Client: The target is a SEC-C domain-containing protein from the FCB group, possibly just one domain of it.

Target sequence: MSVHASLTDAAADFCQSQHFMLLKTEIKQNAESLLAHWAQTAGGDPTALTVRDAMHGVARLDVPLSQRRQFPHLLTAFLEYLPSTGRFPHADSWLTVVEGTRSAYEAGFREDGSVRGTTVRKPVAGVGRNDPCPCGSGRKFKKCCGKG

Starting binder: NPMVSKKDAREFLEEYKRAGVGDVEELKRELDKRFGGYDQENMFRMVMAVILEMLAEEGADDIREMGRDVLKIRNEYRREKRERQ

Predicted starting complex, target first:
């Protein structure tokens, strides 16, 4: 188990908590998997940047739009839970980042549920066919975004 | 210290909701006014149990907000209790 697994373990515990039981049913769908993905991306020592970037990583997952659009609510509940564990002294600062990011996150979805680019460059330029895809899938560019 | 019953907790929560759910500091004041002399861990346990029952009956946003606020108040109480040690 890596150092980063502590947030992932806390996410599993959160999904059995009273904080979780208070959430609307639609927000609970896929909750542990979405939080685990966020936690792994944000890392073992999250910063304002990695907290925000990990949210955008969730937005790009191949899961229904309803789950991705509602993710800030789920994440907020998780971060509100974390102080009760006594293990995450910076959870309040992460909450501030999430609250400041919510509007941009929600505005990033197109009508078809795809996500607008958040960088100044499109991933096609300067990416070799066999390079890892810049979308973060882990597939080669030619097999993912480069297929056309 | 006296123990809070589910009946007492339910009556409090229904009255508080009827008056208009306030912010976390207002809920803290109202809990202190009603239950300040009671066993506080038992009070939080009964209040949360009743909130979850109320959600099962009627999944309303104001009931969810009360629950989130109680959990914040409980965490603050436990933190302050540790600091007094």

Consultant: All the structures and effects here come from computational predictions, not from measurements.

Client: The first mutant changes the binder's leucine 52 to glutamine and arginine 74 to methionine. Leu52 rests against the target's Met21, and Arg74 hydrogen-bonds to its Gln18.

Consultant: The pair is predicted to be very harmful, leaving no reliable binding arrangement. Losing a greasy contact or a hydrogen bond could each explain that. The starting design remains our reference, the best so far.

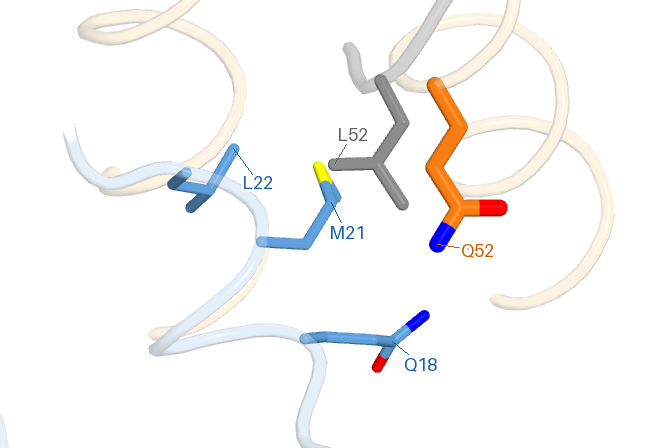
Leucine 52 to glutamine near the target's Gln18, Met21 and Leu22, with the old side chain gray, the new one orange and target residues blue. These views use one predicted model apiece and draw its polar contacts as dashes; the text counts only contacts that most of the models share.

Client: What about leucine 71 to tyrosine? That leucine lies against the target's Gln18 and His19.

Consultant: This swap is predicted to diminish binding sharply. The binder has no dependable placement, perhaps because the large, rigid ring does not fit the space that leucine fills.

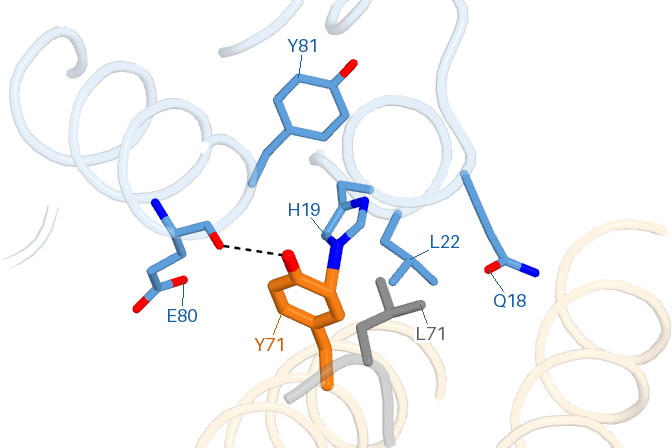
Leucine 71 to tyrosine, with the target's Gln18, His19, Leu22, Glu80 and Tyr81.

Client: And lysine 17 to arginine, in the binder's first helix? The lysine makes no lasting contact with the target.

Consultant: That is predicted to be beneficial, and the mutant becomes the reference. Arg17 keeps the positive charge and makes no lasting contact either, so the contacts do not explain the gain.

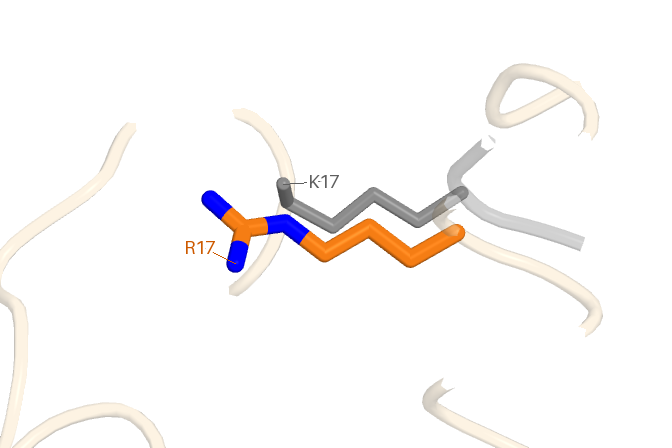
Lysine 17 to arginine, with no target residue close enough to draw.

Client: Next is arginine 64 to phenylalanine. The arginine lies along the target's Leu22 and Lys24 and hydrogen-bonds to the backbone of Leu22.

Consultant: The predicted effect is strongly deleterious, with no trustworthy complex. Phenylalanine offers a nonpolar surface but cannot donate that hydrogen bond, which is probably what is missed.

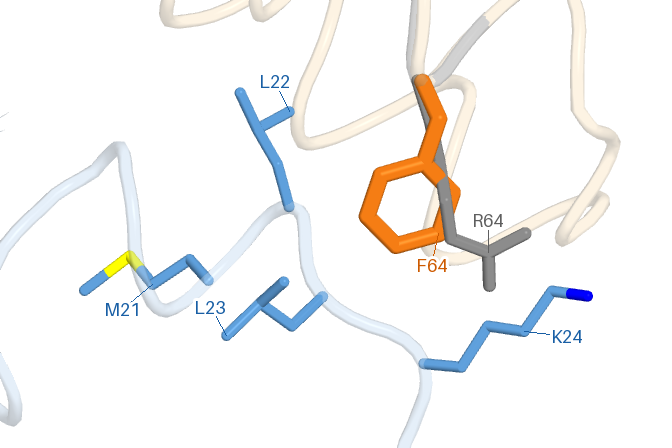
Arginine 64 to phenylalanine, overlaid on the earlier design's pose, with the target's Met21, Leu22, Leu23 and Lys24.

Client: Suppose we combine arginine 68 to asparagine with leucine 71 to arginine. Arg68 forms a salt bridge with the target's Glu80, while Leu71 meets its Gln18 and His19.

Consultant: Together they are predicted to diminish binding greatly, and the binder's position becomes uncertain. Asparagine is short and uncharged, so it cannot form a salt bridge, and Arg71 brings charge to a spot that held a nonpolar side chain. Either may be responsible.

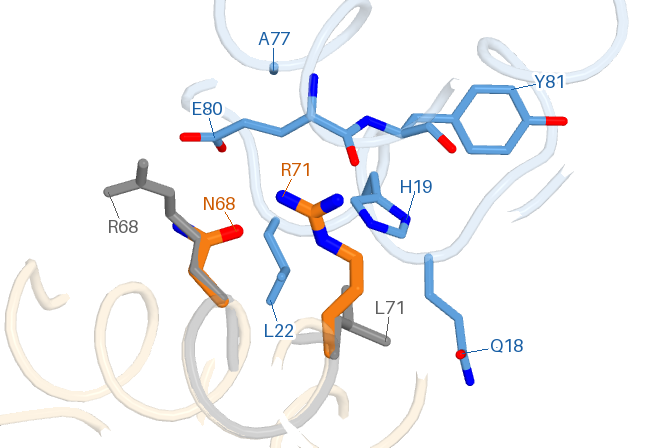
Leucine 71 to arginine and arginine 68 to asparagine, overlaid on the earlier pose, with the target's Gln18, His19, Leu22, Ala77, Glu80 and Tyr81.

Client: How about glycine 67 to isoleucine with leucine 71 to valine? Gly67 only grazes the target's Leu22, and Leu71 has its Gln18 and His19 contacts.

Consultant: This mutant is predicted to be severely harmful and yields no convincing arrangement. Isoleucine may crowd Leu22 where glycine left room, or valine may be too short to replace leucine.

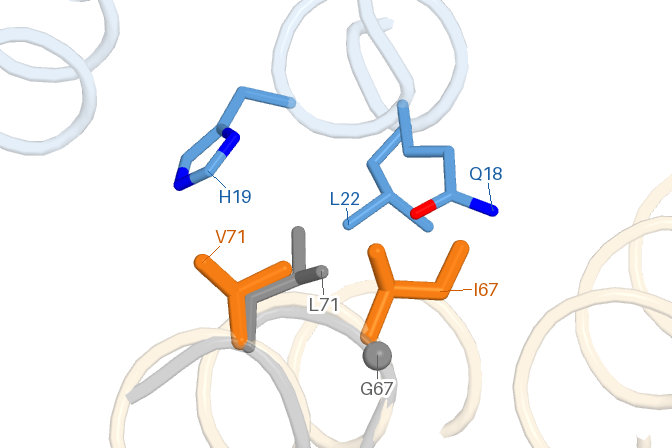
Leucine 71 to valine and glycine 67 to isoleucine, overlaid on the earlier pose, with the target's Gln18, His19 and Leu22.

Client: Now take lysine 72 to glutamine and arginine 74 to asparagine. Lys72 brushes the target's Glu80, and Arg74 has its hydrogen bond to Gln18.

Consultant: Expect a large drop in predicted binding. Neither new residue stays in touch with the target, although the binder's Leu71 picks up the target's Leu22. Asparagine probably cannot reach Gln18, and losing a positive charge near Glu80 may add to the cost.

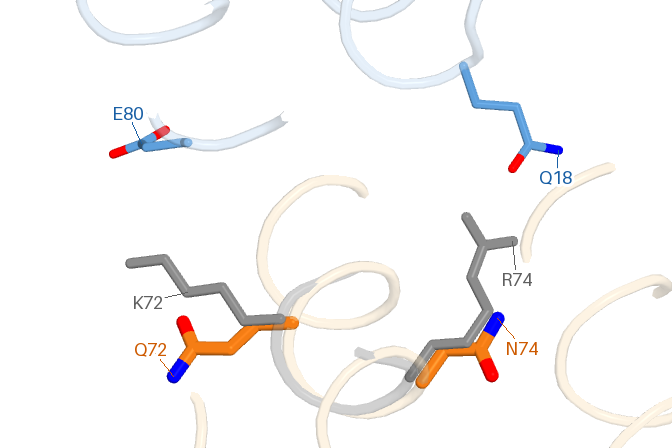
Arginine 74 to asparagine and lysine 72 to glutamine, with the target's Gln18 and Glu80.

Client: What of leucine 55 to phenylalanine plus arginine 74 to lysine? Leu55 leans on the target's Leu22, and Arg74 bonds to its Gln18.

Consultant: The combination is predicted to be highly deleterious. Phe55 still meets Leu22, and the binder's Leu52 gains Gln18 and Leu22. But Lys74 only skims Gln18, and the binder's Arg64 loses its bond to the target's backbone. Extra nonpolar contact apparently does not make up for those hydrogen bonds.

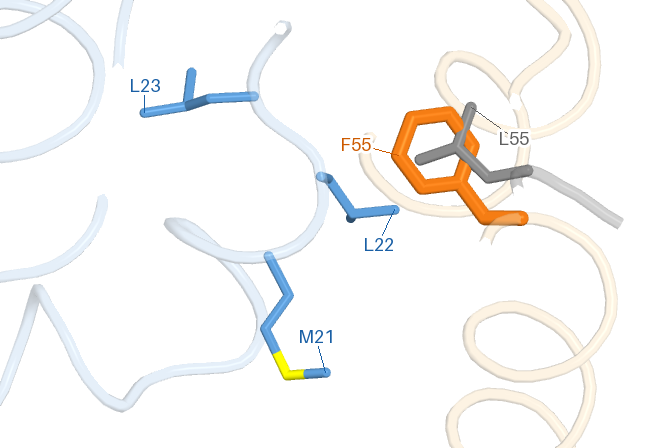
Leucine 55 to phenylalanine, with the target's Met21, Leu22 and Leu23.

Client: And leucine 71 to isoleucine alone, where the leucine sits against the target's Gln18 and His19?

Consultant: It is predicted to diminish binding drastically, with no credible docking. Isoleucine matches leucine in size and greasiness but branches closer to the backbone. Alongside the tyrosine result, that suggests this spot selects for shape.

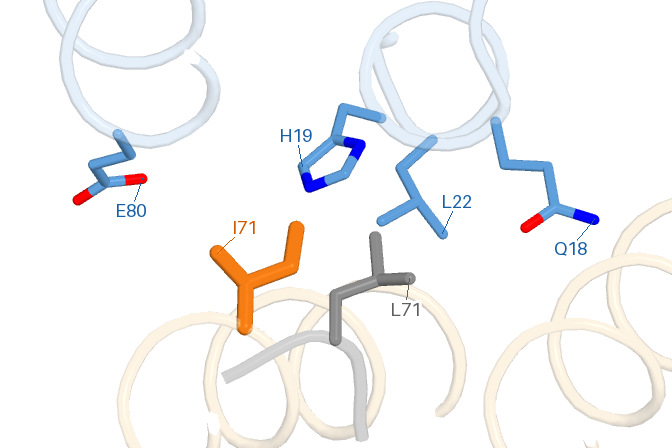
Leucine 71 to isoleucine, with the target's Gln18, His19, Leu22 and Glu80.

Client: Then comes arginine 74 to glutamine with asparagine 75 to isoleucine. Arg74 bonds to the target's Gln18, and Asn75 lightly touches its Pro83 and Ser84.

Consultant: These swaps are predicted to be harmful, though less so than the earlier mutants involving position 74. Ile75 settles against Ser84, while Gln74 has no stable contact. The new contact may partly offset the lost hydrogen bond.

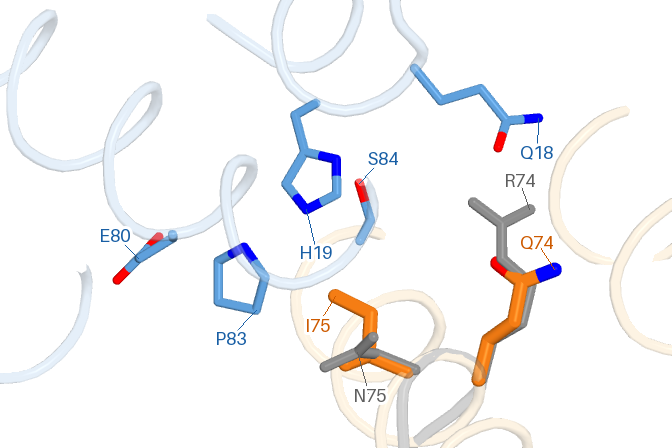
Asparagine 75 to isoleucine and arginine 74 to glutamine, with the target's Gln18, His19, Glu80, Pro83 and Ser84.

Client: What happens with leucine 55 to alanine and arginine 68 to tyrosine? The old residues supply a contact with the target's Leu22 and the salt bridge to its Glu80.

Consultant: This pair is predicted to be neutral, and the reference stays as it is. Ala55 lets go of the target, but Tyr68 hydrogen-bonds to the backbone of the target's His19 and Leu23 and lies against His19 and Leu22. The binder's Leu52 gains Gln18 and Leu22, while its Arg64 no longer rests on Leu22. Gains and losses seem to balance, so the salt bridge looks replaceable.

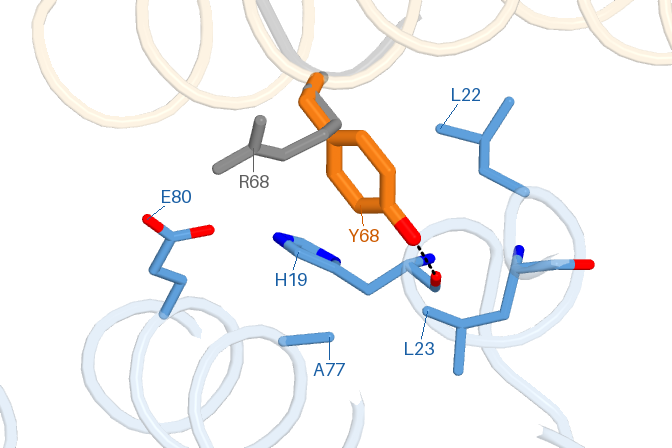
Arginine 68 to tyrosine, with the target's His19, Leu22, Leu23, Ala77 and Glu80.

Client: Consider methionine 48 to asparagine with leucine 55 to tryptophan. Met48 starts out against the target's Gln18, and Leu55 against its Leu22.

Consultant: The prediction is strongly harmful, and no well-defined complex emerges. Asparagine removes a long nonpolar side chain and tryptophan may be too bulky, but their effects cannot be separated.

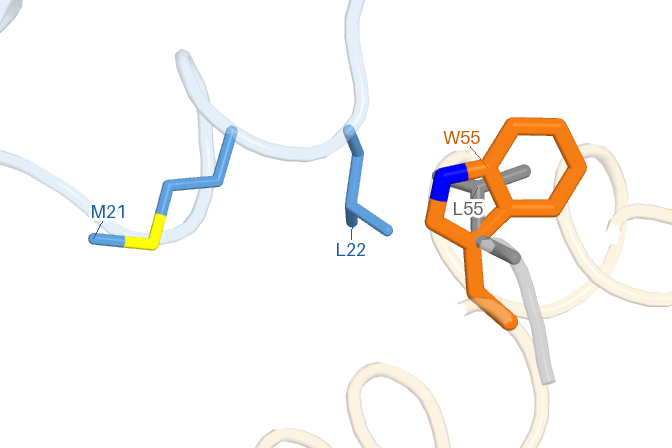
Leucine 55 to tryptophan, with the target's Met21 and Leu22.

Client: What about arginine 45 to glutamate and aspartate 69 to leucine? Neither old residue keeps in contact with the target.

Consultant: They are predicted to boost binding, so both join Arg17 in the reference. Neither new residue holds a contact, but the binder's Asn75 now rests on the target's Ser84. Leucine favors helices more than aspartate does and might steady the fourth helix, though the contacts leave the cause open.

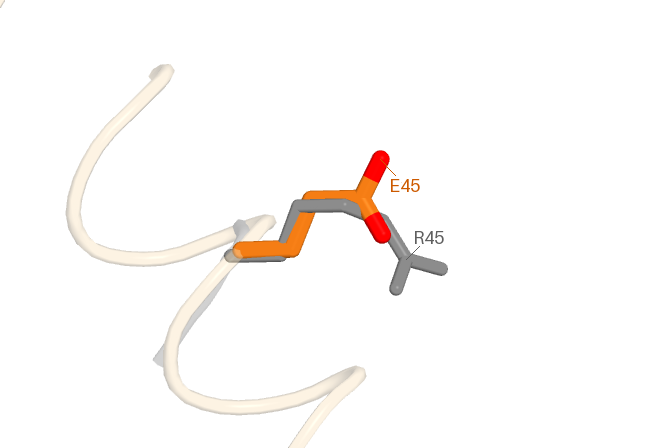
Arginine 45 to glutamate, with no target residue close enough to draw.

Client: Next, leucine 52 to tyrosine with arginine 68 to asparagine. Leu52 touches the target's Met21, and Arg68 pairs with its Glu80.

Consultant: Predicted binding falls steeply, and the binder finds no secure position. Asn68 probably supplies neither arginine's salt bridge nor the backbone bonds that tyrosine made there. Since Asn68 could account for the loss, Tyr52 cannot be judged separately.

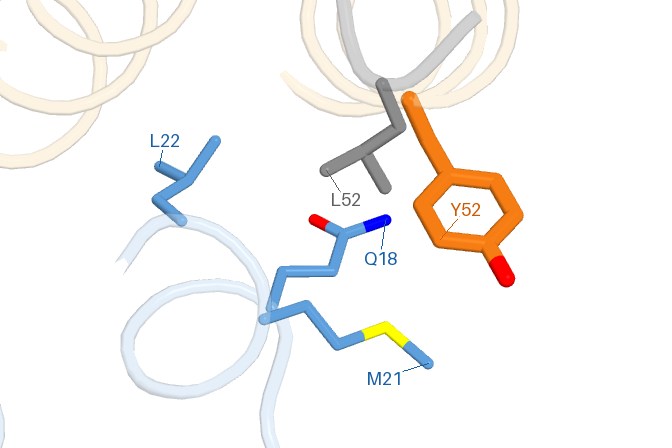
Leucine 52 to tyrosine, with the target's Gln18, Met21 and Leu22.

Client: And valine 24 to alanine with leucine 52 to phenylalanine? The binder's Val24 has no regular target contact, and Leu52 sits on the target's Met21.

Consultant: This mutant is predicted to be helpful, and the reference takes both swaps. Phe52 spreads across the target's Gln18, Met21 and Leu22, while the binder's Leu55 gives up Leu22. The broad nonpolar ring plausibly covers this patch better, although Ala24, still without a contact, may contribute indirectly.

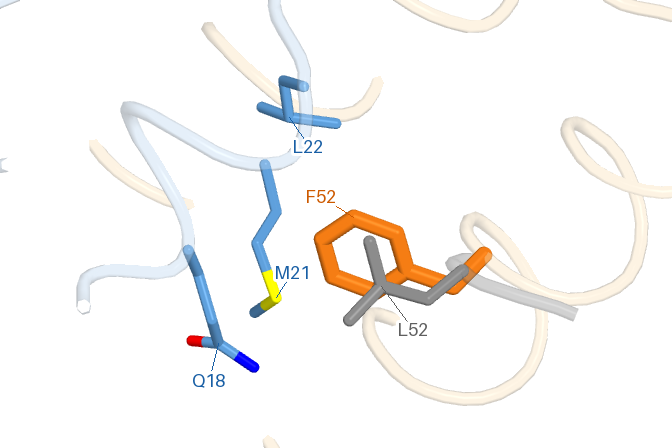
Leucine 52 to phenylalanine, with the target's Gln18, Met21 and Leu22.

Client: How does arginine 64 to methionine fare? The arginine bonds to the backbone of the target's Leu22 and lies against Leu22 and Lys24.

Consultant: It is predicted to be very deleterious. Met64 keeps the Leu22 contact but loses the hydrogen bond and Lys24. As with phenylalanine, a nonpolar surface appears insufficient without arginine's polar tip.

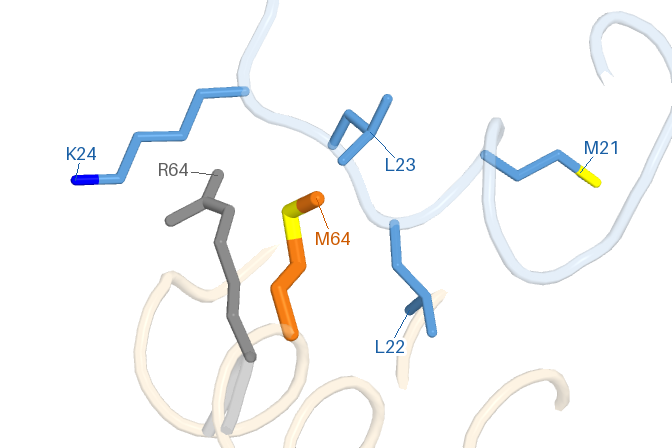
Arginine 64 to methionine, with the target's Met21, Leu22, Leu23 and Lys24.

Client: What about phenylalanine 52 to lysine with aspartate 61 to asparagine? Phe52 covers the target's Gln18, Met21 and Leu22, and Asp61 forms a salt bridge with its Lys24.

Consultant: These are predicted to diminish binding substantially. Lys52 reaches only Met21, and Asn61 merely grazes Lys24. In the binder, Leu55 regains the target's Leu22 and Asn75 gains its Pro83, but Met48 loses the contact it had with Leu22. Reduced nonpolar coverage and the broken salt bridge could both matter.

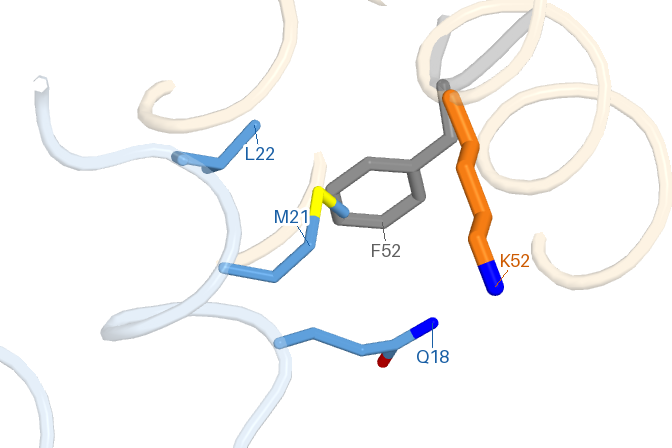
Phenylalanine 52 to lysine, with the target's Gln18, Met21 and Leu22.

Client: Which design comes out best overall?

Consultant: The one carrying Arg17, Ala24, Glu45, Phe52 and Leu69. It is predicted to bind far better than the start, with a confidently modelled interface.

Final sequence: NPMVSKKDAREFLEEYRRAGVGDAEELKRELDKRFGGYDQENMFEMVMAVIFEMLAEEGADDIREMGRLVLKIRNEYRREKRERQ

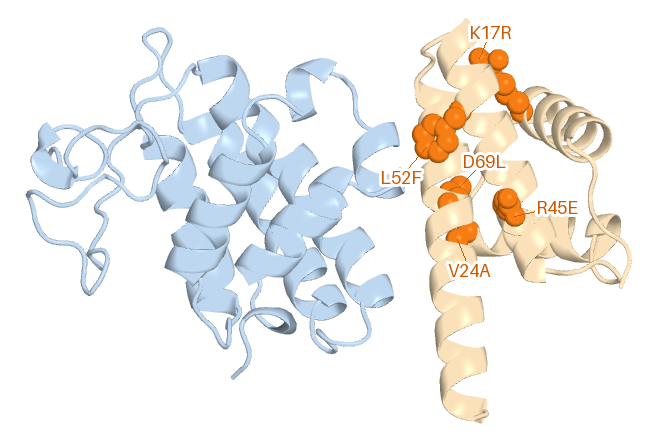
The final complex, with the target pale blue, the binder pale orange and side chains that differ from the start as orange spheres.

Client: So what does this target want from a binder?

Consultant: The predictions favor nonpolar cover over the target's Gln18, Met21 and Leu22, supplied by the binder's Phe52, with Met48 also on Leu22. They favor leucine specifically at 71, against the target's Gln18 and His19, and arginine at 64, bonding to the backbone of Leu22.

Around these, the binder's Arg74 bonds to the target's Gln18, Asp61 pairs with Lys24, Arg68 pairs with Glu80, and Asn75 rests on Ser84. Tyrosine at 68 appears tolerable, at least alongside Ala55.

The clearest things to avoid are tyrosine or isoleucine at 71 and nonpolar replacements at 64. The predictions also disfavor replacing Arg74, glutamine, lysine or tyrosine at 52, aromatic rings at 55, isoleucine at 67, and asparagine at 48, 61 or 68, though that evidence comes entirely from paired swaps.